Scientist: The target is a tetratricopeptide repeat protein from Geminicoccus harenae, possibly just one domain of it: MAAFQAALLERSHERVPLDWATTQSNLGNVLAALGEREGNTIRLEEAVAAYRNALLEYSRERVPLLDWAATQNNLGIVLHVLGERRSDRKMLEQALVCVSNARAVYVNEARQIHRAPQLDARIAAIEGSLRNLYATP

The starting nanobody is: QVQLVESGGGLVQPGRSLRLSCAASGYDIIFAYLAWYRQAPGKQRELVASIISGGNTNYADSVKGRFTISRDNGKNTVYLQMNSLKPEDTAVYYCNVGSKVYWGQGTQVTVSS

This is the structural model for those sequences.
Amino acid sequence: MAAFQAALLERSHERVPLDWATTQSNLGNVLAALGEREGNTIRLEEAVAAYRNALLEYSRERVPLLDWAATQNNLGIVLHVLGERRSDRKMLEQALVCVSNARAVYVNEARQIHRAPQLDARIAAIEGSLRNLYATP
Amino acid sequence: QVQLVESGGGLVQPGRSLRLSCAASGYDIIFAYLAWYRQAPGKQRELVASIISGGNTNYADSVKGRFTISRDNGKNTVYLQMNSLKPEDTAVYYCNVGSKVYWGQGTQVTVSS
């Protein structure tokens, strides 16, 4: 039993980087939801860290395009929320790039045209946030 | 602020090579969808090559086998190696992060006999 379980854990270890990355992205989703519900920017920061951990692991391995795009989009949404709350230009710029990364993959590479309206709306909202920040003395 | 600065363009004879560079600042390219586009006079801007993390690449049919996109994460720089250049490759080449958002100012590539 123990030797068989150890062999199964070693097989899972070869796949642990991608499973771990998926778990990190899902953890980001939970933390983002908690952070927004509780008004808790610490939870939102933890969500950003979890999404970035997922993306770092994806950068080491070939990854399904849609998983990468979803993680980018979700990271961008949280950075938009944080950037708005903190009036943080750098976070808003990063949010814009993240959602745009997701759009490029979803629409251009994966040909999921039906996603374009939502992605474009988020991009426009982030651009509006940036314009508001520059216009405020 | 995200900035993209292209370099490496110029005038070359057909059959020669050029290497374009795009230095990024204000964003870590390891996380980015990166692309090279080009626009010839009187034509629409077209995708030439793209790369994301993990090495997934895509190329326009007109450049497959001749052009190679790559990146150096340590220098925060993306490259386009252009081999066997043809007159139809003449265009302004643009570095791009996320299909619509950040563009470099462009670098001219002219291939003429």

The structures and binding effects we discuss may be plausible, but all are computed and none is measured.

Scientist: Numbering each chain sequentially, what does the binder's Asn56 to Gln do in CDR2?

Colleague: The calculation has no real preference, so the starting design remains the incumbent. Asn56 only grazes the target's Arg62, Val63 and Leu65, and Gln does the same. A longer arm on the same amide seems to find nothing new to hold.

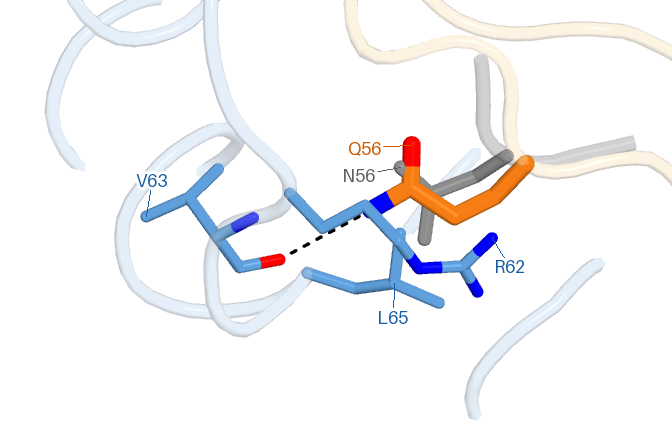
Asn56 to Gln beside Arg62, Val63 and Leu65, with the old side chain gray, the new one orange and target residues blue. In every panel, a dashed line is a polar contact in that particular model; the discussion ignores those that don't recur across predictions.

Scientist: What about Ser53 to Met, also in CDR2?

Colleague: That is predicted to destabilize the complex, and it is dropped. Ser53 rests against the target's Ser59 and hydrogen bonds to its Trp68. Met lies against the target's Tyr58 and Trp68 but gives up that bond, and the binder's Gln1 and Tyr27 lose hydrogen bonds too. I infer that a small polar side chain suits this spot better than a long greasy one.

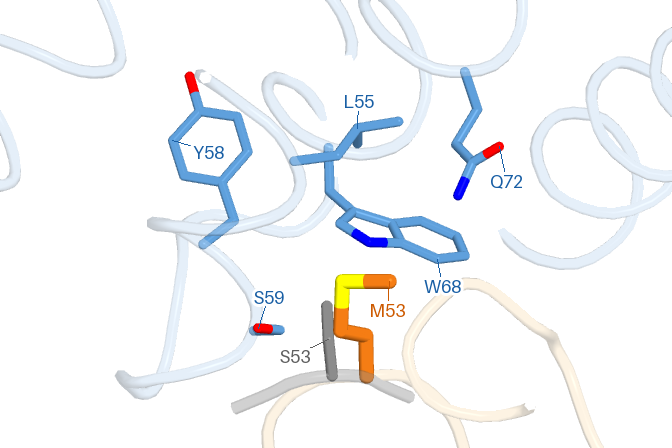
Ser53 to Met, with the target's Tyr58, Ser59 and Trp68.

Scientist: And Ala32 to Ser in CDR1?

Colleague: By the model, it is about as likely to bind as the incumbent, which stays. Ala32 is only lightly in touch with the target's Trp68 and Asn101, whereas the Ser hydroxyl hydrogen bonds to Asn101. Some packing appears elsewhere, but the binder's Tyr27 loses its own bond to Asn101, and its Tyr33 loses one to the target's Glu109. Gains and losses may simply cancel.

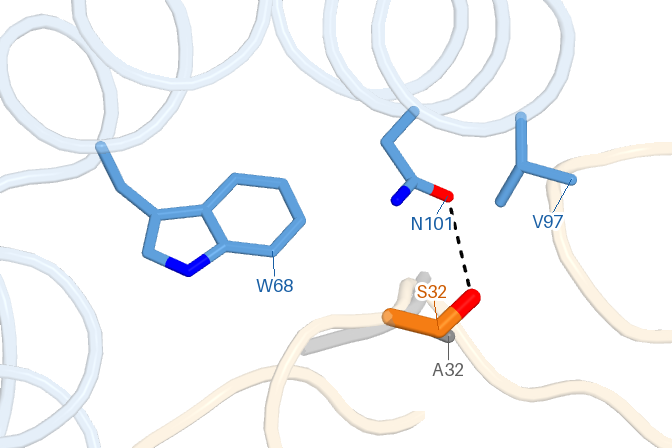
Ala32 to Ser near the target's Trp68 and Asn101.

Scientist: Next door is Tyr33. How does Tyr33 to Phe fare?

Colleague: The calculation strongly disfavors it, and it is discarded. Tyr33 sits against the target's Trp68, Asn101, Ala104 and Glu109, bonding to Asn101 through its backbone and to Glu109 through its hydroxyl. Phe keeps the ring without the hydroxyl, which could leave an acidic group short of a partner. But the variant has no reliable docked structure, and the Ser32 variant lost that bond at no net cost, so the bond alone may not explain this.

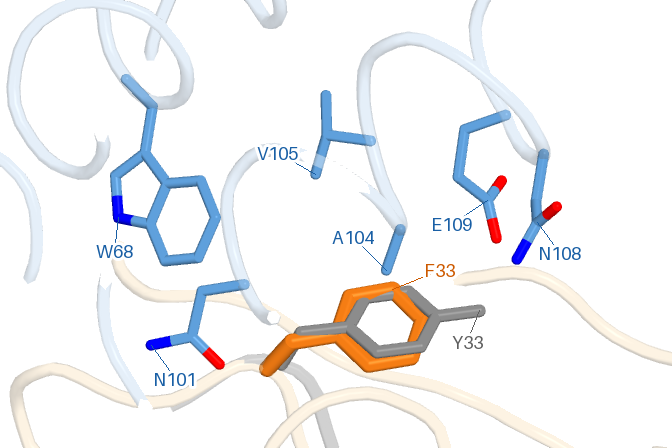
Tyr33 to Phe among the target's Trp68, Asn101, Ala104 and Glu109.

Scientist: In CDR3, what happens with Ser99 to Leu?

Colleague: This variant is far less likely to bind, by the model, so Ser stays. Ser99 nestles against Ala104 on a target helix. A bulky, branched Leu may not fit so close to the helix, though that is a guess, since the model cannot place this variant with any certainty.

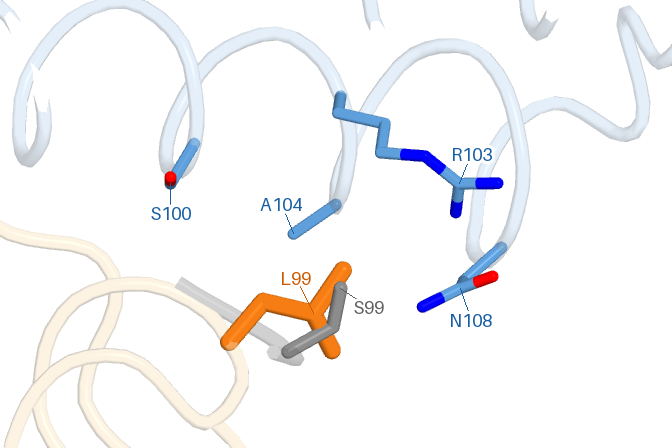
Ser99 to Leu beside the target's Arg103 and Ala104.

Scientist: Suppose we combine Tyr27 to Phe in CDR1 with Asn58 to Ser in CDR2.

Colleague: The pair is predicted to stabilize the complex, and this variant becomes the incumbent. Tyr27 lay against the target's Gln94 and Val97 and hydrogen bonded to its Asn101, while Phe merely brushes Val97. The binder's Asn58 bonded to the target's Glu109, which the shorter Ser hardly reaches. Meanwhile the binder's Asn56 and Lys100 settle against the target's Arg62 and Arg103, respectively. Both mutated sites lose contact, so the contacts don't readily explain the gain, and neither mutation can be credited alone.

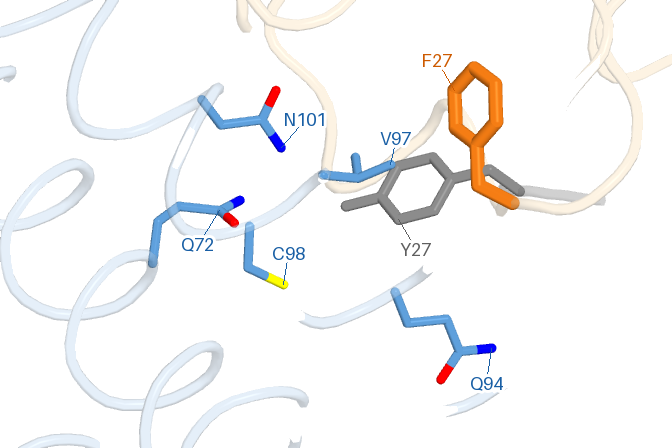
Tyr27 to Phe, with the target's Gln94, Val97 and Asn101.

Scientist: On that background, how about Ile30 to Ser in CDR1 together with Ile52 to Phe in CDR2?

Colleague: Together they are predicted to destabilize the complex severely, and the incumbent stands. Ile30 leans on the target's Ser59, and Ile52 on its Trp68. One site shrinks and turns polar while the other grows a ring, but no trustworthy arrangement emerges, so I can't say which change is responsible.

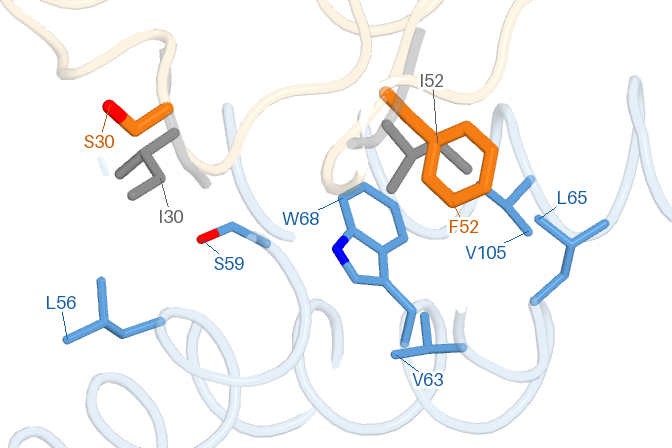
Ile30 to Ser and Ile52 to Phe, with the target's Leu56, Ser59, Leu65 and Trp68.

Scientist: What does Lys100 to Thr do in CDR3?

Colleague: It is predicted to leave stability about where it was, and Lys is retained. Lys100 forms a salt bridge with the target's Asp120, but also lies against the target's Arg103, which is positive like itself. Thr gives up both and touches the target's Ser100, while the binder's Ser99 and Val101 lose packing. Relief from repulsion may offset those losses.

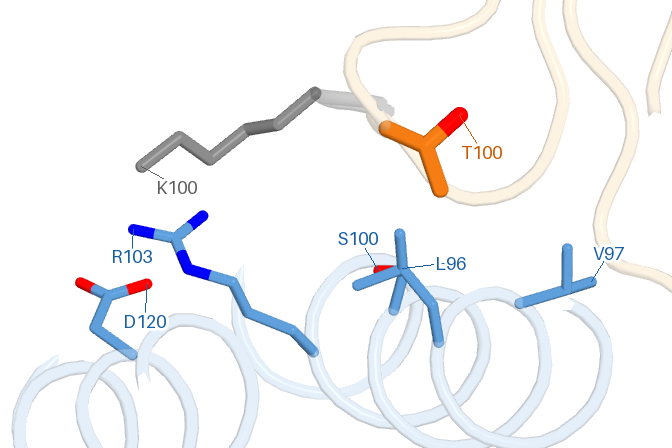
Lys100 to Thr near the target's Ser100, Arg103 and Asp120.

Scientist: Take Tyr33 to Ser in CDR1, along with Tyr102 to Phe in CDR3.

Colleague: The calculation disfavors that combination, so neither is kept. Ser33 preserves the backbone bond to the target's Asn101 and adds a side-chain bond to it. However, the ring's broad contact with the target, from Trp68 to Ala104 and Val105, disappears, and both position 33 and the binder's Ser50 lose their bonds to Glu109. Phe102 stays on the target's Val97 and trades Leu96 for Glu93. I suspect the missing ring at 33, though the mutations aren't separated here.

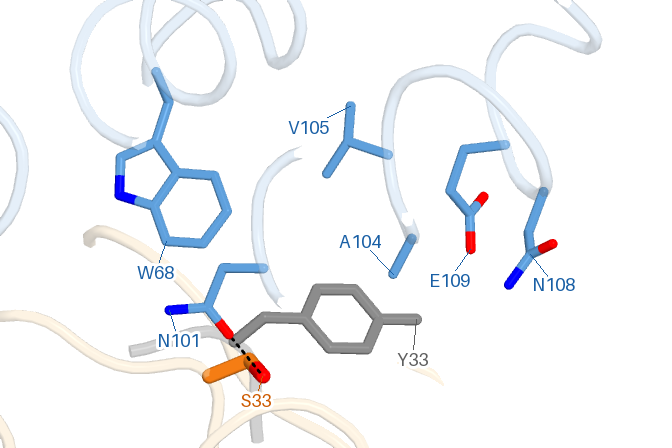
Tyr33 to Ser, with the target's Trp68, Asn101, Val105 and Glu109.

Scientist: And Phe31 to Met in CDR1 with Val101 to Ile in CDR3?

Colleague: By the model, that variant is less likely to bind, and it is set aside. Phe31 covers the target's Leu55 and Leu56. Met keeps the backbone bonds to the target's Gln72 and Asn101, but of those leucines it holds only Leu55. The binder's Ile101 stays on the target's Ser100 and loses Leu96, which Val reached. Both swaps preserve hydrophobic character yet shed a leucine contact, so shape probably matters, at one site or both.

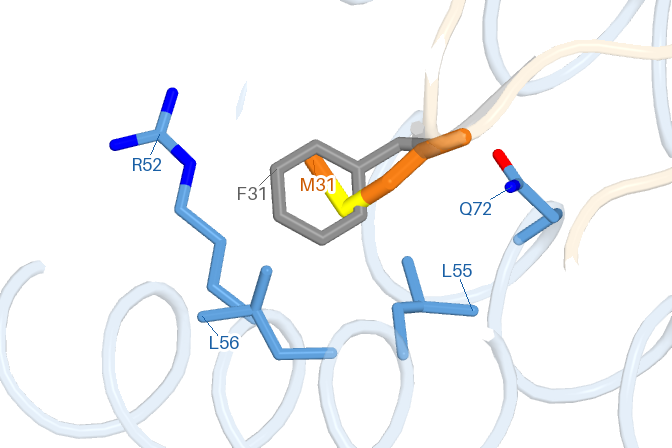
Phe31 to Met beside the target's Leu55, Leu56 and Gln72.

Scientist: What comes of Ile30 to Arg in CDR1?

Colleague: It is favored by the calculation, giving a new incumbent that also carries Phe27 and Ser58. Ile30 rested on the target's Ser59, while Arg only skims Leu56 and Ser59, and a little packing is lost elsewhere. The contacts don't account for the gain. Perhaps the position is partly exposed and suits a long, charged side chain, but no new salt bridge appears.

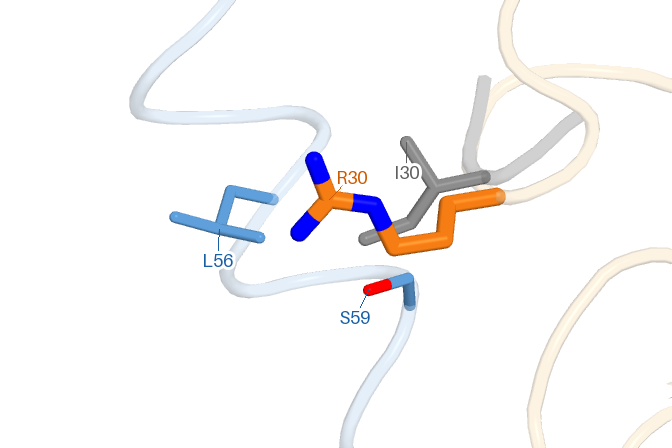
Ile30 to Arg near the target's Leu56 and Ser59.

Scientist: Back in CDR3, what about Lys100 to Met?

Colleague: The mutation is predicted to destabilize the complex, so Lys stays. Met has a similar reach without the charge. It loses the salt bridge to the target's Asp120 and makes only glancing contact with Arg103, and the binder's Ser99 loses a hydrogen bond to that arginine. Thr gave up the salt bridge without a net penalty, so charge may be only part of it. Thr found another contact and Met finds little, although their backgrounds also differ.

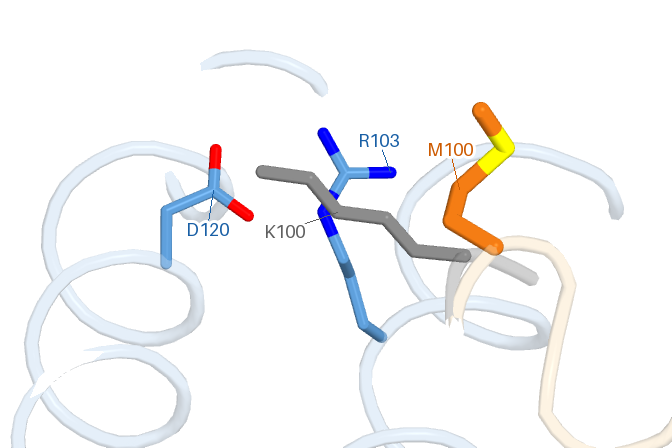
Lys100 to Met, with the target's Arg103 and Asp120.

Scientist: Does Gly55 to Asn in CDR2 change anything?

Colleague: The calculation rates it about level with the incumbent, which keeps Gly. The binder's Gly55 had a backbone bond to the target's Arg62 in the starting design, but by now it has no lasting contact, and Asn makes none either. The side chain probably has little to interact with.

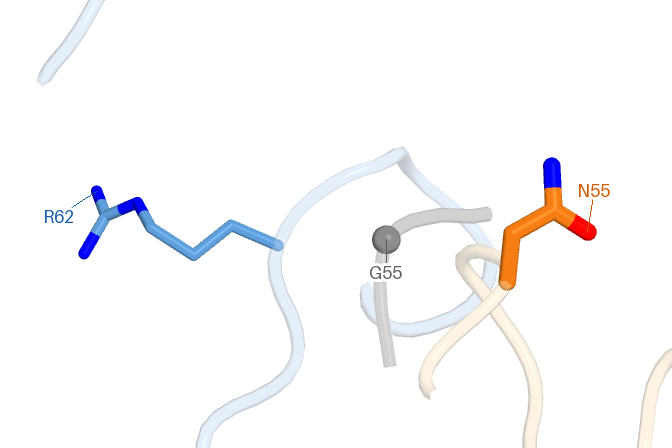
Gly55 to Asn near the target's Arg62.

Scientist: How does Ile52 to Phe do on its own?

Colleague: This variant is more likely to bind, by the model, and takes over as incumbent. Ile52 touched only the target's Trp68, whereas Phe spreads across Leu65, Trp68, Val105 and Glu109. The binder's Ser53 and Gly54 gain hydrogen bonds to the backbone of the target's Tyr58, and the binder's Ser58 now bonds to Glu109. The ring seems to fill a largely hydrophobic patch and help seat CDR2. The earlier result with Ser30 therefore probably reflects that serine or the combination, rather than Phe52 itself.

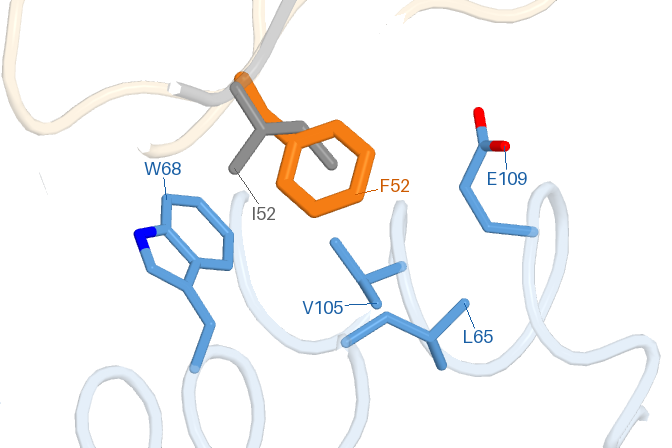
Ile52 to Phe among the target's Leu65, Trp68, Val105 and Glu109.

Scientist: What about Tyr33 to Arg in CDR1, with Ser58 to Asn in CDR2?

Colleague: That pair is heavily disfavored by the calculation and is not adopted. Arg33 forms a salt bridge with the target's Glu109 and still touches Trp68, but loses Tyr's packing on Asn101, Ala104 and Val105 and its hydrogen bond to Asn108. Asn58 fails to keep Ser's bond to Glu109, and the binder's Phe31 slips off the target's Leu55 and Ser59. A salt bridge appears to be a poor substitute for the fitted ring and its hydroxyl, though Asn58 may share the blame.

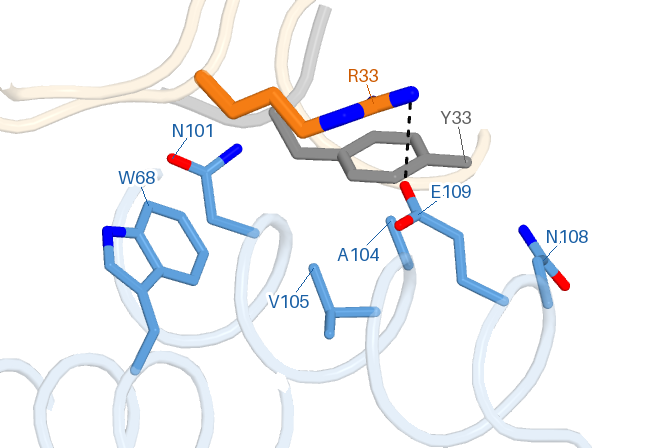
Tyr33 to Arg, with the target's Trp68, Ala104, Val105, Asn108 and Glu109.

Scientist: Which design comes out best overall?

Colleague: The incumbent carrying Tyr27 to Phe, Ile30 to Arg, Ile52 to Phe and Asn58 to Ser. The model considers it far more likely to bind than the start and is confident of its interface. Its sequence is: QVQLVESGGGLVQPGRSLRLSCAASGFDIRFAYLAWYRQAPGKQRELVASIFSGGNTSYADSVKGRFTISRDNGKNTVYLQMNSLKPEDTAVYYCNVGSKVYWGQGTQVTVSS

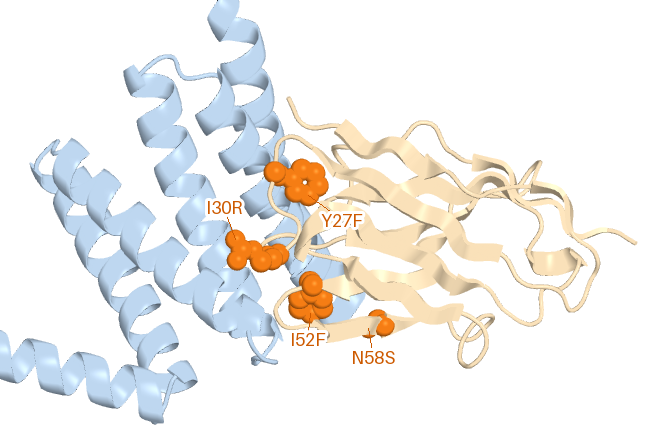
The final complex, with the target pale blue, the binder pale orange and side chains that differ from the start as orange spheres.

Scientist: So what does this target want from a binder?

Colleague: The predictions favor aromatic side chains on its helical face: Phe31 over the target's Leu55 and Leu56, Phe52 against Leu65, Trp68 and Val105, and Tyr33 across Trp68, Ala104 and Val105. They also favor hydroxyls around the target's Glu109, supplied by the binder's Tyr33, Ser50 and Ser58, with framework Tyr37 joining Tyr33 in bonding to the target's Asn108.

Small polar residues are preferred at binder positions 53 and 99. In CDR3, Val101 and Tyr102 cover the target's Leu96 and Val97, while Lys100 pairs with its Asp120, although Thr is tolerated there. Arg is favored over Ile at binder position 30 for unclear reasons, and the changes tried at 32, 55 and 56 make little predicted difference.

The calculations argue against replacing Tyr33, adding bulk at 53 or 99, putting Met at 100 and, less certainly, putting Ser at 30 or Met at 31. They also caution against prizing a new hydrogen bond or salt bridge when it costs well-fitted packing.